# A helical minibinder against Desulfonatronospira GrpE

The binder covers a largely hydrophobic, helical surface of GrpE from Desulfonatronospira, with aromatic side chains in the middle and charged ones along the rim. It is a 67-residue minibinder, two helices joined by a loop. Every structure and binding outcome here comes from computation, not measurement.

Target sequence: MSIWSKLAGLFKTSPDRQEDTEEQEEQNDLQVIQEMIRNLQKRERRQAQNIERMLHELGARMDRLQAQMNAGLPMQAITSFTDSLSIYYLRNHESDQALNQVWSRYTALLQEMGIEPILDLKEKFDDTRHHACDTRQHPDYPENTILEVVRPGLMVSGRVTRPAVVVINKPGNGEPGHPEPSLHREQV

Starting binder: MEEEELREKRKKLVKKILEFFKGFYEYLKKELKKEESGEGSGNRSIPKEILELMEKMIKALEKLVKQ

Backbone model:
């Protein structure tokens, strides 16, 4: 319903008015406008709630389809292998180009299974993805940079099901951390 | 998605995973053999844990493909 339809419906003809009725008509017009604004806000909240419900239902359907796609797969073994390969990859990927190609191919398969490992080495700590188990002082990196991945995390169907266990940077002496180097060819 | 389309897509996925593990397993066996002969570096040492997990994975996937 358009705002013009509401205004037209609220503009009922009134017979004669007293001299003070001009102030009352202005207050009535303001009250009508306020009510229209309130109704628009209520409609927008309802639409937002409907969209949120639809997104939640869509997510649940996608989860069920992914589970059907993965039915019978040895998911515990896949997860264990992924953890081991992730650590091996982090240690060796800068010196082994064949490993980079293997990793790329493997992560594409994981994506088809709805799985993403969380490694994030040399990235900024994010408490929705990582759990800090220790800190280290490294002057070459900003504060809260992930210096080491102790255990990879796991994201399934876009949700973090297991945070990565990491060591983060806390530079000493109150000096601000340095910007992250543009090239990361060495493990920290 | 139709049930048969989902089943076919799942079947392709399982075969892709099996082929990956078989190919990578053979690659890692060759690399381990080189390291045992003293040609590899200590930093490229392939953990035997990875090979053992891959053997178990291949066995499980072959069972699944036969269903």

At the start, the binder's first helix runs from the target's M69 past L109 to V102, and the second returns from Y88 past F81 to P74. The target residues discussed are numbered 65 or higher, the binder residues 64 or lower.

## R10A+I17V+F24L+E49H

Applied to the starting design, R10A+I17V+F24L+E49H yields a looser predicted binder. On the first helix, A10 cannot make the arginine's hydrogen bond to the target's A71 backbone, and L24 keeps F81 but lets go of L85 and V102. V17 adds L109, and H49, on the second helix, hydrogen-bonds to S84. The losses presumably outweigh the gains, and the starting design stays.

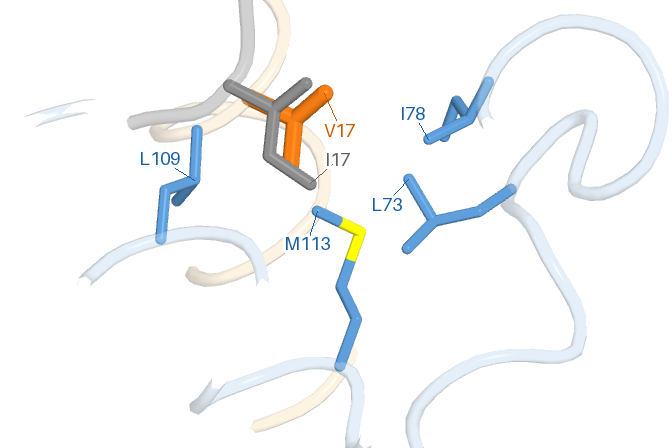
I17V beside target L73, I78, L109 and M113, with the old side chain gray, the new one orange and target residues blue. In every panel, a dashed line is a polar contact in that particular model; the text counts only contacts that most of the models share.

## K16P+L64Q

The model says K16P+L64Q likely diminishes binding sharply. K16 had lain against the target's L109 and paired with E112, while L64, near the binder's C-terminus, had covered G72 and L73. The variant cannot be placed reliably, so its contacts are unknown. A mid-helix proline and a polar replacement for leucine are both plausible causes.

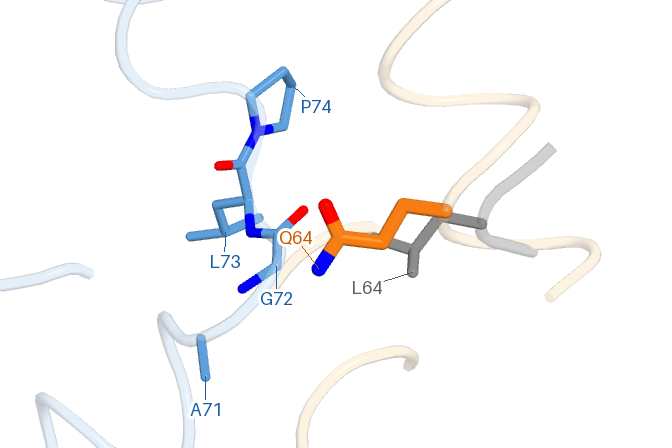
L64Q with target A71, G72, L73 and P74.

## L6F+L13V

L6F+L13V is classed as strongly affinity-reducing in the prediction. Both first-helix leucines had rested on the target's M69, with L6 also touching Q68 and L13 touching E112. The binding mode becomes too uncertain to read, though a bulky ring or a shorter, less helix-friendly valine could disturb this patch.

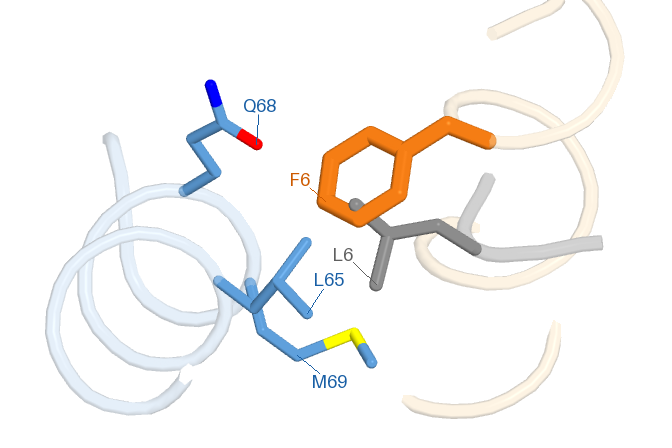
L6F with target L65, Q68 and M69.

## I17V+S45E+I46L+I50F

With I17V+S45E+I46L+I50F, modelled target engagement is comparable to the best design so far, still the starting one. On the second helix, F50 trades the target's Y88 for L85, L46 stays on Y88, and E45 only grazes it. V17 exchanges L73 for L109. This looks like an even redistribution of hydrophobic contact, and nothing is kept.

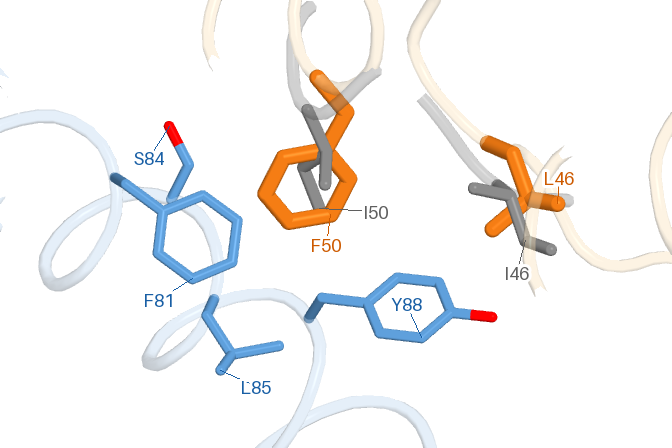
I50F and I46L with target F81, S84, L85 and Y88.

## L6M+S45A

The L6M+S45A variant should bind about as well as the best design so far, by prediction. Methionine, flexible and similar in size to leucine, covers the same target residues, Q68 and M69. Position 45 remains at the fringe of Y88.

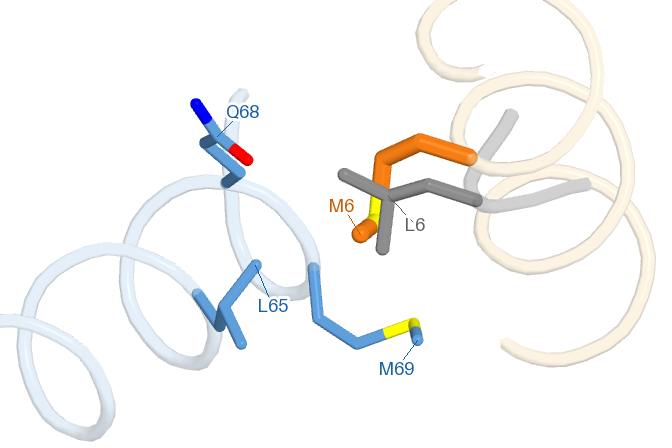
L6M with target L65, Q68 and M69.

## K16T+N43L

K16T+N43L gives a binder predicted to hold more loosely. T16 still touches the target's L109 but has neither the reach nor the charge to pair with E112. In the loop, residue 43 goes from brushing N92 to brushing Y88 and D96. The lost salt bridge is the likelier cause.

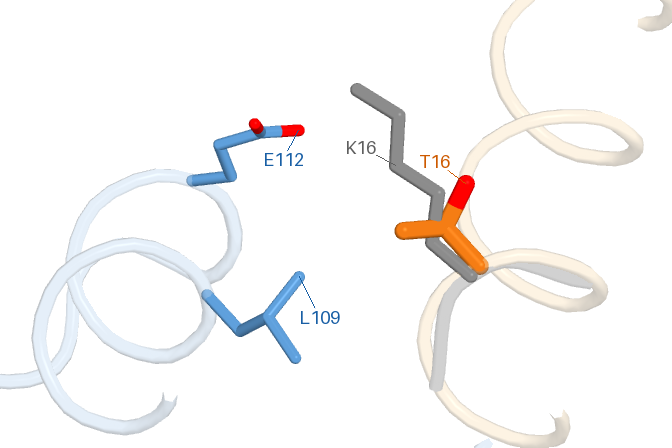
K16T with target L109 and E112.

## K9M+I17V+F24G+I50L

According to the model, K9M+I17V+F24G+I50L likely leaves binding about where it was. G24 gives up the ring's packing against the target's F81, L85 and V102, while L50 picks up L85 and retains F81, S84 and Y88. M9 stays on M69, and V17 again swaps L73 for L109. L50 may compensate in part, but the contacts do not fully explain why removing the ring is tolerated.

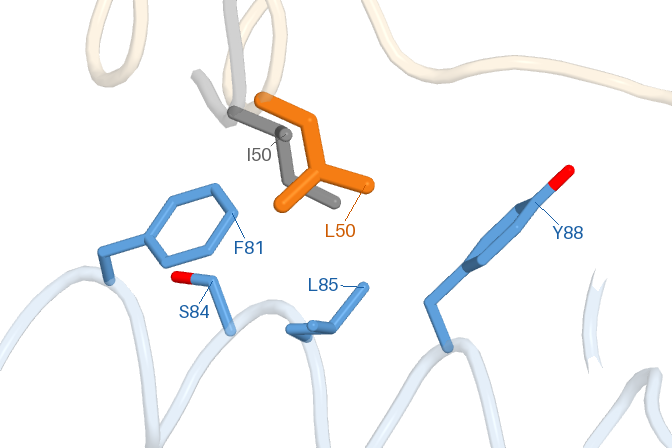
I50L with target F81, S84, L85 and Y88.

## L6R+F24L

The prediction classes L6R+F24L as affinity-reducing. The charged R6 only skims the target's Q68 and M69, where leucine had packed, and the binder's L13 also slips off M69. L24 holds V102 but loses F81 and L85. With two hydrophobic patches thinned, either substitution could be responsible.

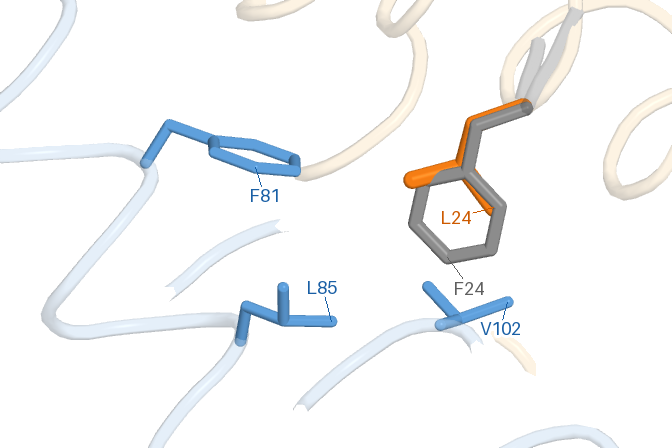
F24L with target F81, L85 and V102.

## M57L+L64Y

Under M57L+L64Y, computed engagement falls far below that of the best design so far. On the second helix, L57 adds the target's F81 to A77 and I78, and Y64 still covers G72 and L73. Across the binder, K9 and L13 lose M69 and I17 loses L73, though other contacts form. The larger tyrosine may displace the first helix, but the contacts hardly account for so large a drop.

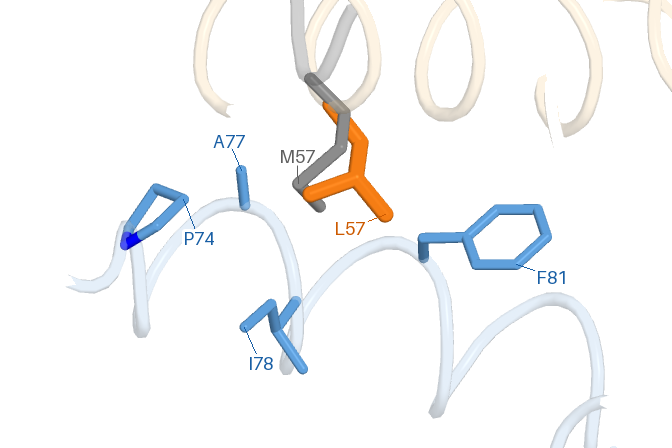
M57L with target P74, A77, I78 and F81.

## R10K+I17L+G42I+I50L

The R10K+I17L+G42I+I50L variant is expected to bind more tightly, and it becomes the best design so far. K10 preserves the hydrogen bond to the target's A71 backbone, L17 moves from L73 to L109 while keeping M113, and L50 adds L85. The binder's F20 now reaches F81 too, while I42, in the loop, makes no lasting contact. Leucine suits helices better than isoleucine and may seat better here, though no substitution is isolated. All four carry forward.

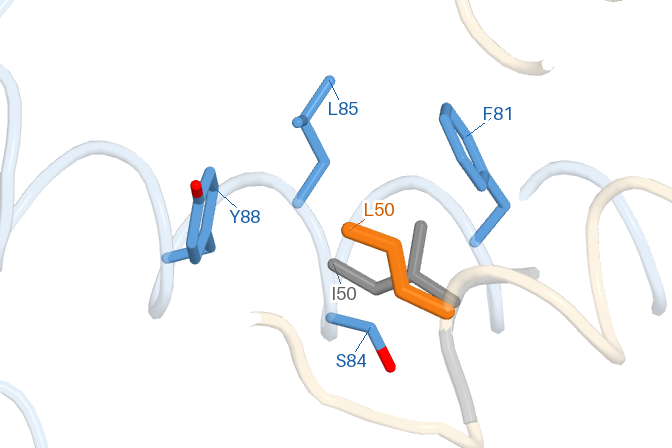
I50L among target F81, S84, L85 and Y88.

## L28G+E49Q

Applied to this new binder, L28G+E49Q yields equivalent predicted binding. G28 loses a glancing touch on the target's Y88, and Q49 drops the hydrogen bond that E49 makes to S84 in this design. Both contacts appear dispensable, perhaps because they are peripheral.

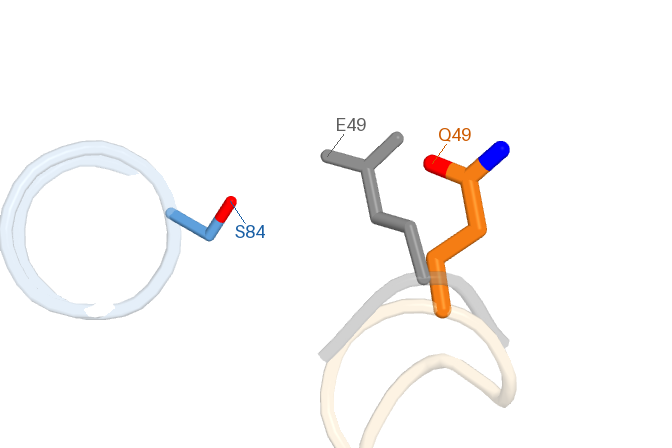
E49Q with target S84.

## L17M+F20Y+I46F+L50W

From what the model says, L17M+F20Y+I46F+L50W likely has little effect on binding. Y20 hydrogen-bonds to the target's V102 backbone but leaves F81, and M17 trades L109 for L73 and I78. F46 settles onto Y88, and W50 adds a hydrogen bond to S84. There seems to be room for larger side chains, without net benefit, and they are not kept.

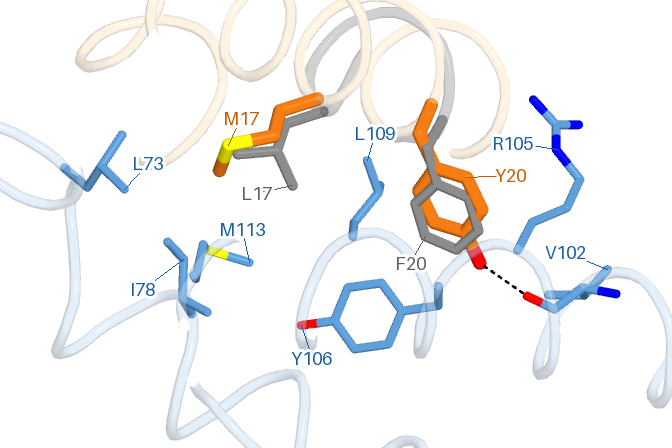
F20Y and L17M with target L73, I78, V102, R105, Y106, L109 and M113.

## K9W+F21Y+P47W+E49T

K9W+F21Y+P47W+E49T comes out affinity-neutral in the prediction. Y21 and W47 keep their predecessors' packing and add hydrogen bonds to the target's Y106 and Y88, respectively. W9 stays on M69, while T49 loses the bond to S84. The new bonds may do little more than replace bonds to water.

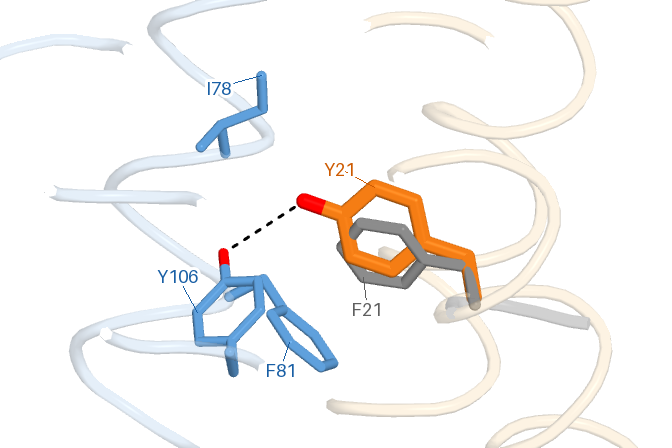
F21Y with target I78, F81 and Y106.

## L17H+F24I

With L17H+F24I, modelled engagement is greatly reduced relative to the best design so far. H17 still meets the target's L109 and M113, but puts a polar ring against these greasy side chains. I24 retains only V102, and the binder's F20 loses F81. Since an earlier variant tolerates glycine at 24, the histidine is the stronger suspect.

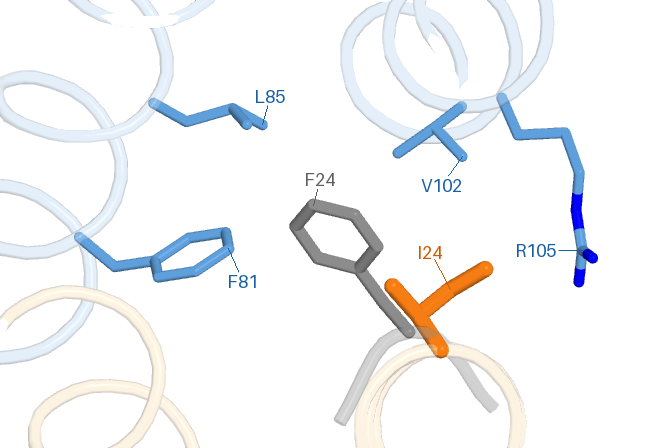
F24I with target F81, L85, V102 and R105.

## M57L+A60H

The M57L+A60H variant should, by prediction, bind more tightly, and it takes over as the best design so far. L57 extends methionine's contacts with the target's A77 and I78 to P74 and F81. H60 stays against P74 and reaches the G72 backbone with a hydrogen bond that alanine's side chain cannot make. Both carry forward. M57L also appears in the much poorer variant with L64Y, which casts suspicion on that tyrosine, although the backgrounds differ.

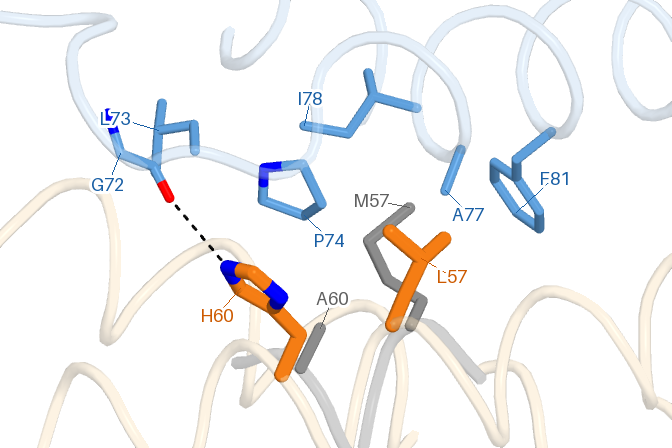
M57L and A60H with target G72, L73, P74, A77, I78 and F81.

## L13F+M54A

L13F+M54A yields a binder predicted to match the best design so far. F13 leaves the target's M69 for L109 and M113, still touching E112, while the short A54 nearly loses F81. The binder's Y27 gains L99 and V102. Gains and losses may cancel, and neither substitution is kept.

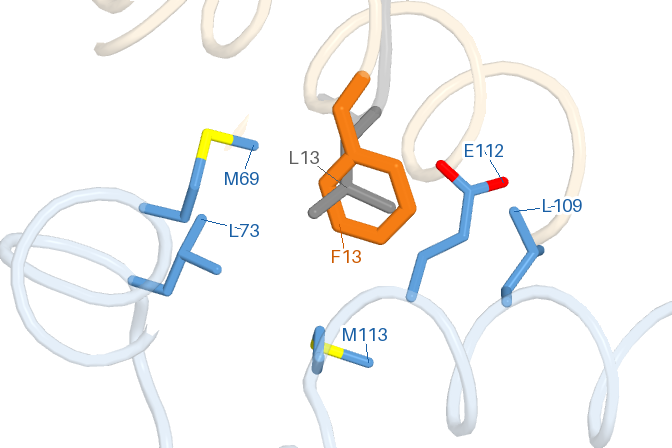
L13F with target M69, L73, L109, E112 and M113.

## G23D+L61Y

The model indicates that G23D+L61Y likely diminishes binding. D23, on the first helix, forms a new salt bridge with the target's R105, and Y61 presses on P74 and I78 where leucine had made only light contact. However, L17 loses M113, F21 loses Y106 and L57 loses I78. The tyrosine may crowd out established packing, and the variant is set aside.

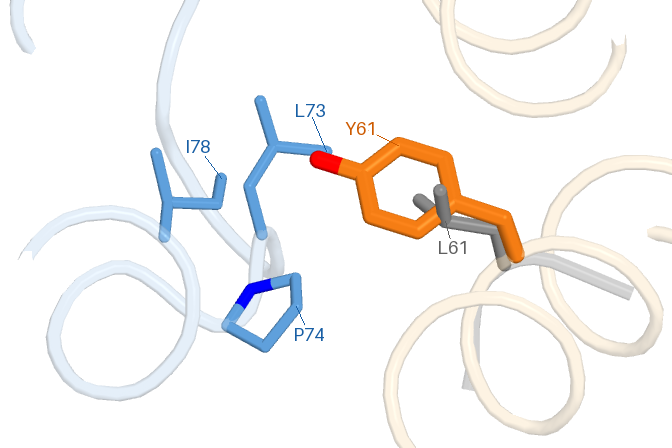
L61Y with target L73, P74 and I78.

## What this target wants

The best design overall carries R10K+I17L+G42I+I50L+M57L+A60H. It is predicted to bind far better than the start, with a confidently modelled interface.

Final binder: MEEEELREKKKKLVKKLLEFFKGFYEYLKKELKKEESGEGSINRSIPKELLELMEKLIKHLEKLVKQ

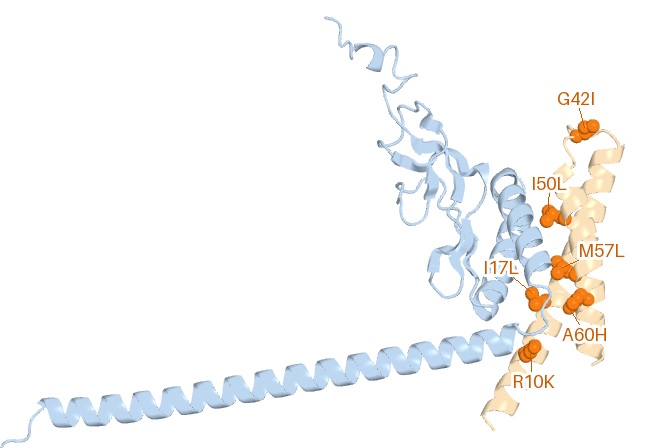
The final complex, with the target pale blue, the binder pale orange and side chains that differ from the start as orange spheres.

The predictions favor a hydrophobic core around the target's F81, built from binder phenylalanines at 20, 21 and 24 and leucines at 50, 53 and 57. They also favor a nonpolar residue at 17 against L109 and M113, leucine-like side chains at 6 and 13 over M69, and leucine at 64 on L73. At the rim, they favor K16 opposite E112, plus K10 and H60 reaching the backbone of the target's A71 and G72. Binder positions 9, 45 and 49 appear more forgiving.

The changes to avoid, on these predictions, are polar residues at 6, 17 or 64, loss of the lysine at 16, and tyrosine at 61 or 64. Leucine or isoleucine at 24 also accompanies weaker predicted binding, although glycine is tolerated in one combination. Because the substitutions come in groups, each assignment remains an inference, and added bulk or an extra polar bond does not by itself promise a gain.